Mutating a minibinder against a cyanobacterial transposase

The site posed a problem of mixed chemistry: a binder had to cover exposed β-strands, where hydrophobic and aromatic side chains lay among histidines, while accommodating nearby glutamates and polar, charged loops. The target was an IS200/IS605 family transposase from Cyanophyceae, possibly a single domain of it, and the binder was a 68-residue helical protein.

Target sequence: MLPRKGSHAIFSIQLHFMFITKYRKHVITAPILERMHGIFANICIKTNCILVEFSGEQDHVHLLVDYHPDNNISDFTSSLKSASSRIIRKEFKEHIEKFYWKPLFWSSSYYVASSGGAPIDKLRKYIKEQDVSTK

Starting binder: QRNPQVPRMPADDLEDLLAVGQRQLAKVEEAMKDRSVSGRVRRSQERYRAFYKLIVADAERERAYPAQ

Predicted starting complex, target first:
Amino acid sequence: MLPRKGSHAIFSIQLHFMFITKYRKHVITAPILERMHGIFANICIKTNCILVEFSGEQDHVHLLVDYHPDNNISDFTSSLKSASSRIIRKEFKEHIEKFYWKPLFWSSSYYVASSGGAPIDKLRKYIKEQDVSTK
Amino acid sequence: QRNPQVPRMPADDLEDLLAVGQRQLAKVEEAMKDRSVSGRVRRSQERYRAFYKLIVADAERERAYPAQ
């Protein structure tokens, strides 16, 4: 993935996420996975990110995101998990109710790691130096 | 030494992370035995293998160092 530009920086940050279904239930079907793809891609667009890769199996999903550092990572992650849980539980209600009798979908825990872009700390330092120089 | 102020991942979540990571690592390593894939596919496989190795290593480390 080629670097992208912000107003005062050049950055290349890729984040690799894994979300696991609550209790590792085999709840994710092919139609659900396809719908999740659209949900996650839309959130990425709205937050100036790019969903580079998306895949999953019955009990987990996997995202590779070209990540814009203007986002807060906790808020971004929460948006992905919350929106997908809410929409999938509503649109596939009869199926989801076979697995969960409470309004939940994802494990509260998740994994995220940088996947090949500039380290966040180095990018943050570069942005600060550029801002000081232009002001 | 683990900082006791930092919340630990729940034990059930940790075991789920390890189980999925180990399964996915084994699958990608098996798939990588097929050397006829394109360079793009090979690079993707290497990225996934690295990610799952990190998951397994971090989960095993967290399991081995309980709060004492």

All structures and changes in binding described here were computed, and none was measured. Each mutant was built from and compared with the baseline, the best design up to that point. Residues belong to the binder unless marked as the target's.

Mutant 1. Q24R changed a helix 2 glutamine that hydrogen-bonded to target E57 and lay against target H60, while S44K changed a helix 3 serine that grazed target E53. The modelled interface improved, and this became the baseline. R24 of the binder hydrogen-bonded to target S55 and H60, and K44 packed against target E53. Longer, positive side chains may have suited this acidic region, although neither formed a salt bridge.

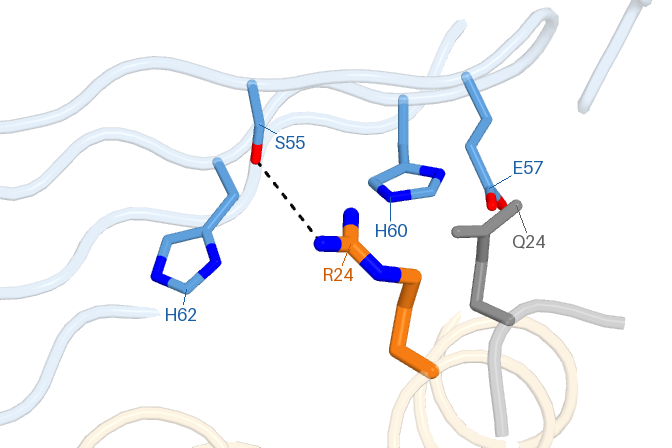
Binder Q24R near target S55, E57, H60 and H62, with the old side chain gray, the new one orange and target residues blue. The close-ups each come from a single predicted structure, whose polar contacts are dashed; the text counts only contacts that most of the models share.

Mutant 2. R2L, E15K, Y52N and D58Q were combined. R2 had no stable contact, and E15 brushed target R24. In helix 3, Y52 packed against target M18 and H62 and hydrogen-bonded to the latter, while D58 packed against and hydrogen-bonded to target Y111. The mutant ranked far lower. It could not be placed on the target with confidence, so no new contacts could be read and no single cause assigned.

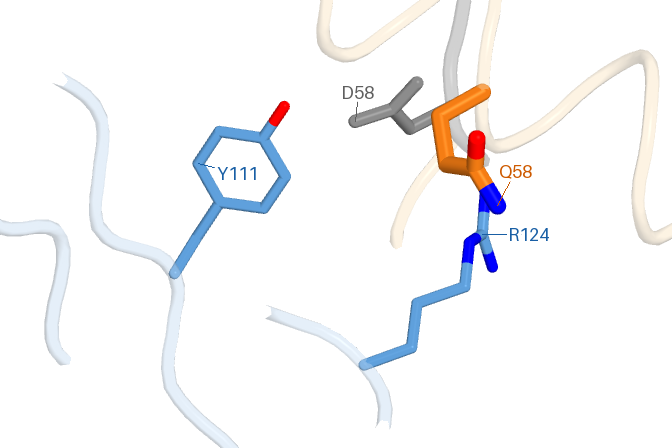
Binder D58Q near target Y111 and R124, with the mutant laid onto the earlier pose.

Mutant 3. P7A replaced a helix 1 proline without steady contacts. R24Q and K44S restored the starting residues, removing the arginine at target S55 and H60 and the lysine at target E53. The modelled interaction got stronger, giving a new baseline. Q24 and S44 hydrogen-bonded to target E57 and E53, respectively. A7 made no lasting contact, but P4 now met target D121, Q5 hydrogen-bonded to the backbone of target V112, and V6 packed on target Y111. Only P7A distinguished this design from the start, suggesting that removing the rigid proline let the N-terminal segment settle onto the target.

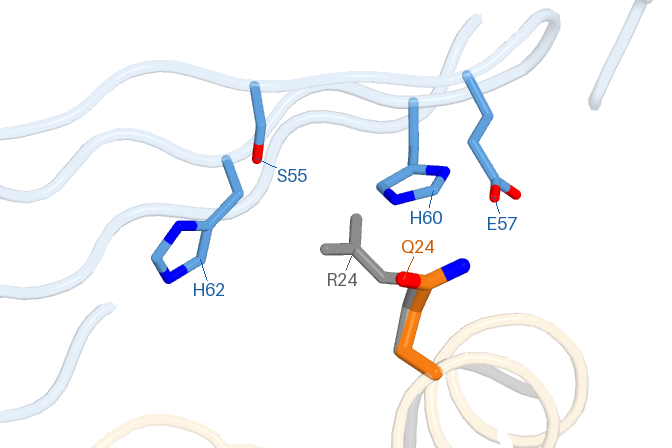
Binder R24Q beside target S55, E57, H60 and H62.

Mutant 4. M9Y, D16R, L17I and Y48F each altered an interface residue. The loop residue M9 lay on target S109. In helix 2, D16 formed a salt bridge with target R24, and L17 packed against target I20 and Y111. Y48, in helix 3, contacted target H16 and H62 and hydrogen-bonded to target E53. The modelled interface deteriorated sharply. The pose shifted, the N-terminal contacts disappeared, and Y9 and I17 only skimmed the surface. F48 kept its packing without the hydrogen bond. R16 lay against target Y23 and R24, making charge repulsion one plausible cause.

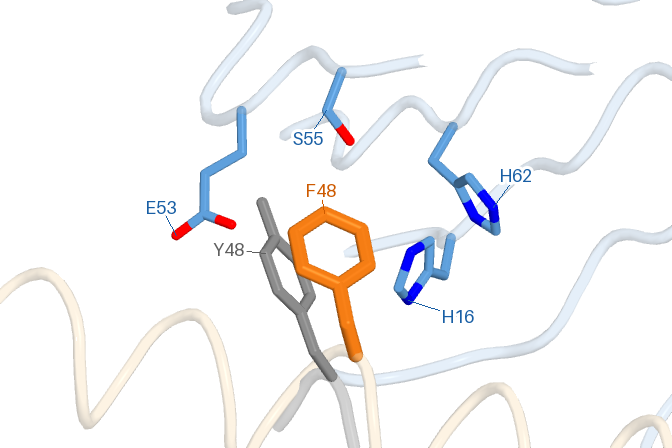
Binder Y48F with target H16, E53, S55 and H62.

Mutant 5. M9F replaced the methionine on target S109, and Y52L a tyrosine that by now only brushed target M18 and H62. V41E and P66R changed helix 3 residues away from the target. This mutant ranked higher and was carried forward. F9 packed against both target S109 and Y110, while L52 grazed target M18. Elsewhere, R23 gained a hydrogen bond to target H60, R47 reached target L64, and F51 reached target F17, although Y48 lost its hydrogen bond. The ring at position 9 may have helped by covering more of the loop, but its effect was not isolated.

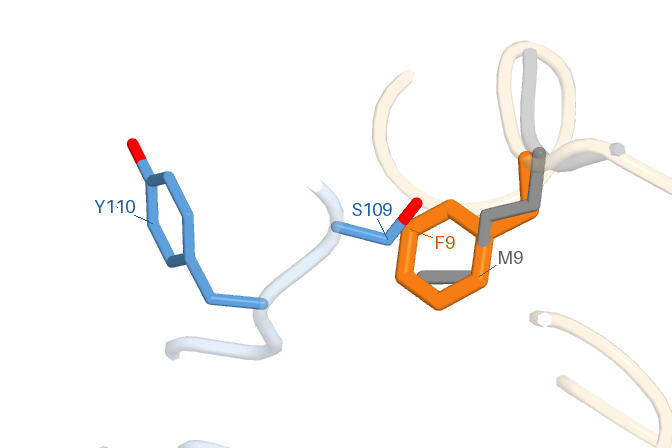
Binder M9F beside target S109 and Y110.

Mutant 6. Q1M, N3S and R8A lay near the N-terminus, where only N3, of the three, touched the target, lightly at its Y111. The ranking was essentially unchanged, and the baseline stayed. None of the replacements made a steady contact, so these side chains probably contributed little.

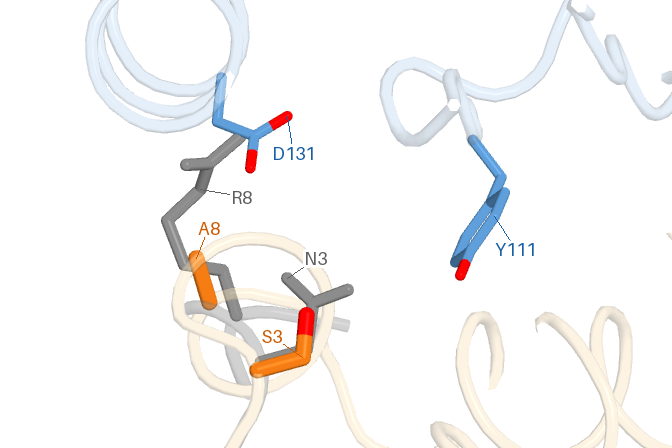
Binder R8A and N3S, with target Y111 and D131.

Mutant 7. A11D in helix 2, with R49H and A64R in helix 3, changed the charge at positions that had no regular contact with the target. The modelled interaction held level, and the mutations were not kept. The new residues also stayed clear of the target, which probably explained the tolerance.

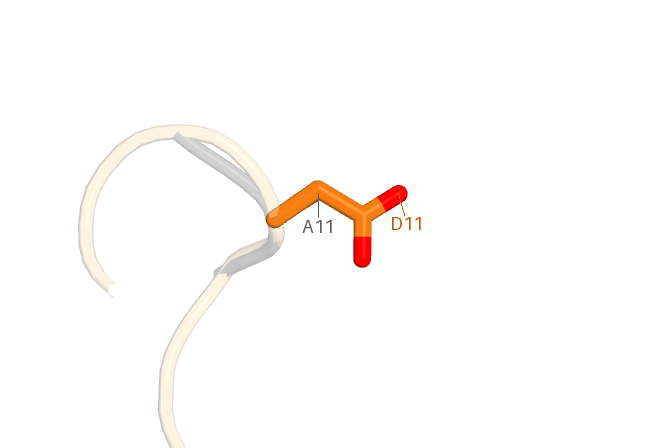
Binder A11D, with no target residue close enough to be drawn.

Mutant 8. V6S, L17F, K27R and D58N were made together. V6, L17 and D58 all packed against target Y111, with L17 also meeting target I20 and D58 supplying a hydrogen bond. K27, in helix 2, formed a salt bridge with target E57. The modelled interaction got much weaker. R27 and N58 preserved those polar bonds and F17 spread over a wider patch, but S6 lost contact, the pose shifted, and Q5 left the backbone of target V112. Replacing a hydrophobic valine with a small polar serine may have released helix 1.

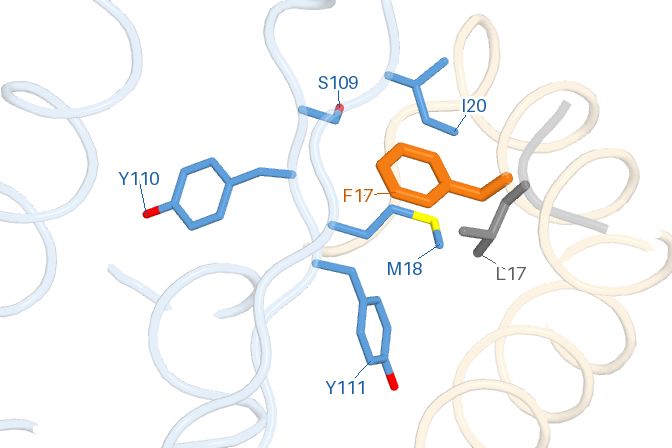
Binder L17F among target M18, I20, S109, Y110 and Y111.

Mutant 9. Two helix 3 residues were changed by R47K and L54M. R47 formed a salt bridge with target E53 and packed against target L64, whereas L54 only grazed target Y111 and A113. The mutant ranked about level with the baseline, which was retained. K47 hydrogen-bonded to target Q14 instead, and M54 packed against target A113 and G117. Either the salt bridge mattered little or the new contacts offset its loss.

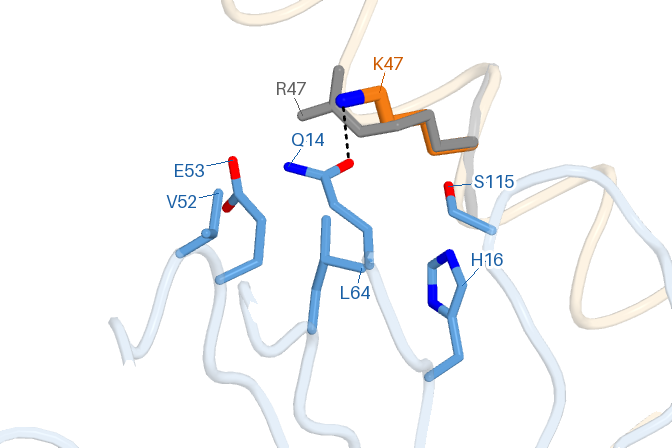
Binder R47K near target Q14, H16, E53 and L64.

Mutant 10. R8I in helix 1 accompanied L52V, L54D and V56I in helix 3. R8 and V56 had no steady partners, L52 brushed target M18, and L54 brushed target Y111 and A113. A large deterioration of the modelled interface followed. In a shifted pose, I8 packed against target I127 and D131, and the backbone of D54 hydrogen-bonded to target Y111, but Q5 lost its bond to target V112 and F9 left target S109. The new hydrophobic residue may have drawn helix 1 out of place, or a carboxylate may have fitted poorly beside the hydrophobic patch.

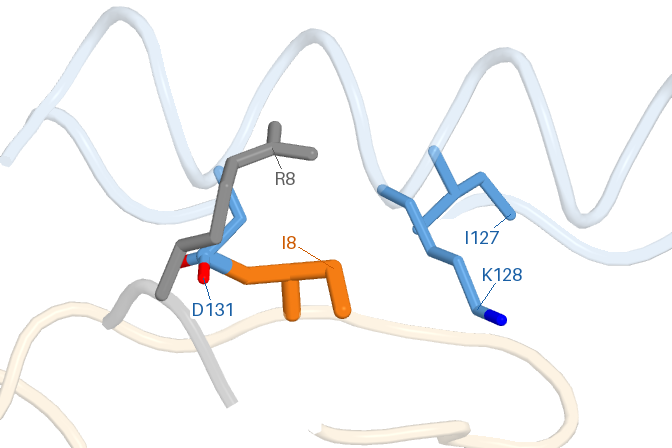
Binder R8I near target I127, K128 and D131, with the old binder laid onto the new pose.

Mutant 11. L17F, at the leucine on target I20 and Y111, was paired with R47Y, at the arginine on target E53 and L64. The modelled interaction was about as strong as before, so the baseline stood. F17 additionally reached target M18, S109 and Y110, Y47 made only glancing contacts, and D16 lost its salt bridge. Gains and losses may have cancelled, and L17F alone seemed unlikely to explain mutant 8.

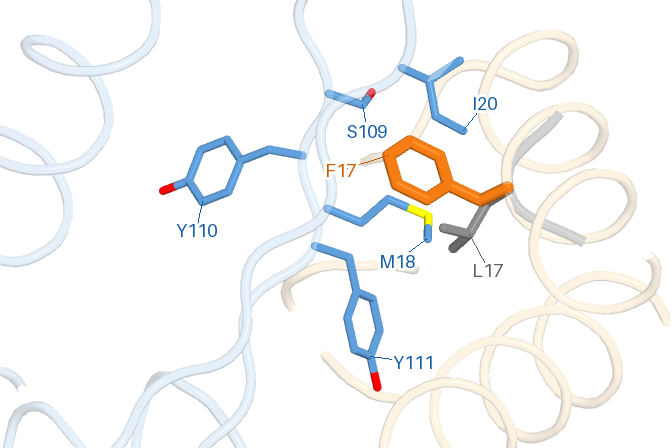
Binder L17F against target M18, I20, S109, Y110 and Y111.

Mutant 12. V6W enlarged the valine on target Y111, and A19D changed a helix 2 alanine that grazed target R24. F51L replaced the helix 3 ring lying across target H16, F17, M18, H62, Y111 and A113. The design ranked much lower. W6 still met target Y111 and D19 gained a salt bridge with target R24, but L51 retained only target H16, and V20 lost packing against target M18, I20 and R24. Leucine was probably too small to cover this broad surface.

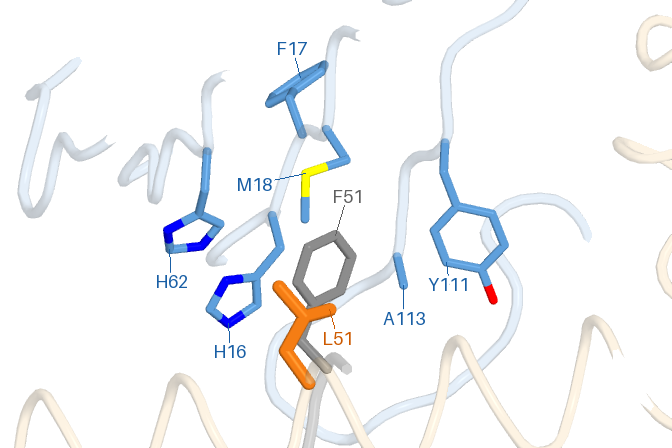
Binder F51L with target H16, F17, M18, H62, Y111 and A113.

Mutant 13. V20A, F51L and I55V each shortened a hydrophobic side chain. V20, in helix 2, packed against target M18, I20, R24 and H60, while F51 covered the strands and I55 met target M18 and Y111. The modelled interface deteriorated markedly. V55 kept its partners, but A20 barely reached the target and L51 lost target F17, M18 and A113. R23 also lost its bonds to target E57 and H60. An underfilled hydrophobic centre was the likely explanation.

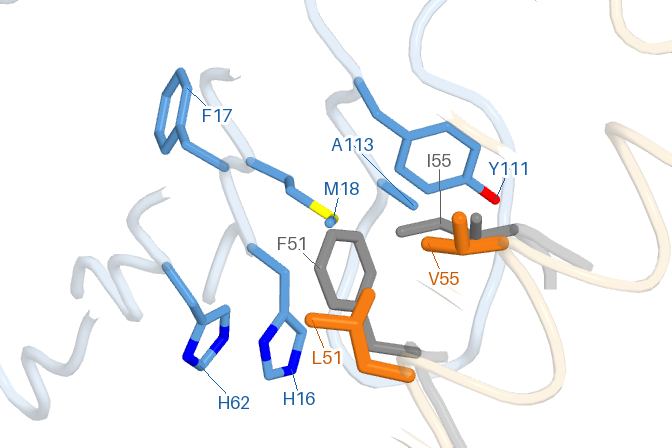
Binder F51L and I55V near target H16, F17, M18, H62, Y111 and A113.

Mutant 14. In helix 2, D16W replaced the aspartate paired with target R24, and Q24T shortened the glutamine resting on target H60. The result was a far weaker modelled interaction. W16 packed broadly, including against target M18 and I20, and hydrogen-bonded to target D59, while D12 and D13 formed salt bridges with target R24. However, T24 scarcely reached target H60, and L17 lost target I20 and Y111. The bulky indole may have displaced better-fitting packing.

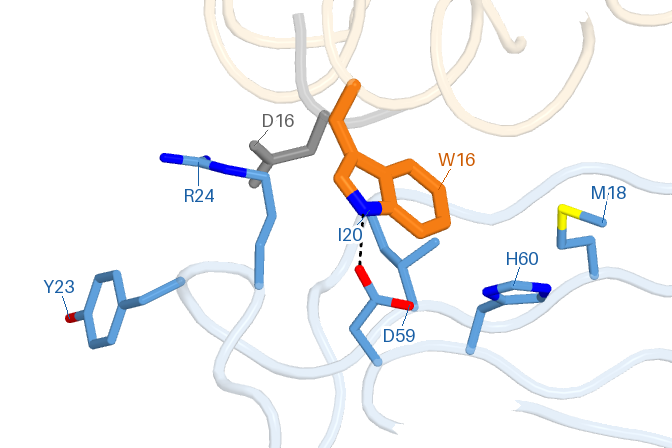
Binder D16W among target M18, I20, Y23, R24, D59 and H60.

Mutant 15. N3S shortened the asparagine that grazed target Y111, and A11T changed a helix 2 alanine with no steady partner. The ranking hardly moved, and neither mutation was retained. Both new residues stayed off the target, consistent with mutants 6 and 7.

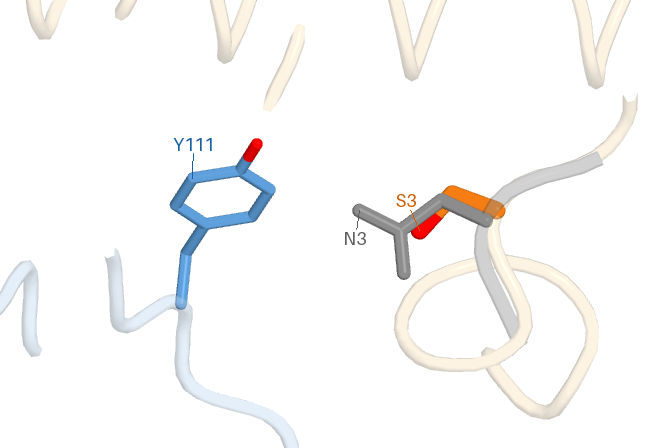
Binder N3S near target Y111.

Mutant 16. Q5N, F9M, Y48G and I55V all reduced side-chain size. Q5 lay on target Y111 and hydrogen-bonded to the backbone of target V112, F9 covered target S109 and Y110, Y48 met target H62, and I55 met target M18 and Y111. This combination ranked far below the baseline. N5 lost the hydrogen bond, M9 lost target Y110, G48 made no contact, and V55 lost target M18. These losses probably accumulated, and glycine may also have destabilized helix 3.

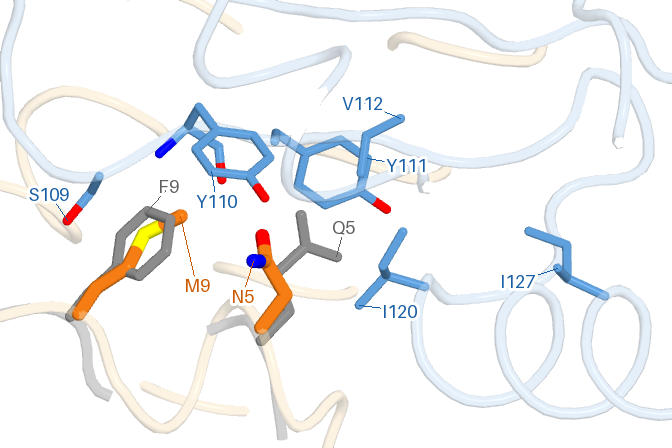
Binder Q5N and F9M near target S109, Y110, Y111 and V112.

Mutant 17. A11D, R49H and A64R, all away from the target, were combined with L52V at the leucine brushing target M18. The modelled interface was effectively unchanged, and the baseline remained. None of the new residues made a steady contact. Only L52V separated this design from mutant 7, suggesting that the leucine's light contact was dispensable.

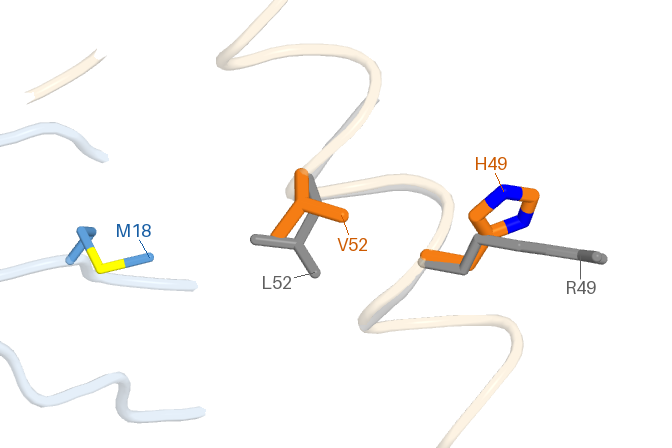
Binder L52V and R49H, with target M18.

The best design was mutant 5, which carried P7A, M9F, V41E, Y52L and P66R relative to the start. It ranked far higher than the starting binder, and its interface was predicted with confidence.

Final binder: QRNPQVARFPADDLEDLLAVGQRQLAKVEEAMKDRSVSGRERRSQERYRAFLKLIVADAERERAYRAQ

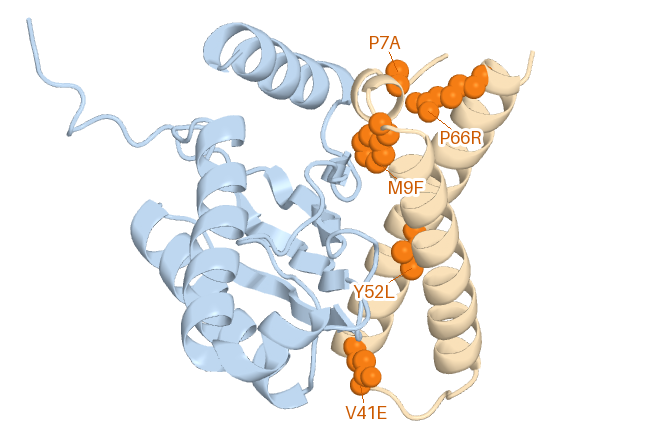
The final complex, with the target pale blue, the binder pale orange and side chains that differ from the start as orange spheres.

The predictions favored a well-filled hydrophobic centre over target M18, I20 and Y111: phenylalanine at binder position 51, valine at 20, isoleucine at 55, and leucine or phenylalanine at 17. They also favored an N-terminal segment lying along target S109 to V112, with alanine rather than proline at 7, glutamine at 5 to reach the target backbone, a hydrophobic residue at 6 and probably phenylalanine at 9. Around this centre, the preferred design placed D13 at target S107 and S109, D16 at target R24, R23 and K27 at target E57, Q24 at target H60, Y48 at target H62, and D58 at target Y111. Positions 3, 11, 47, 49, 52 and 64 accepted at least some substitutions.

Because mutations were made in groups, the warnings were less certain for any single position. The predictions argued against shrinking the central side chains, placing a bulky or positive residue at 16, and loosening the N-terminal segment. New contacts brought no predicted benefit when they came at the expense of the established packing.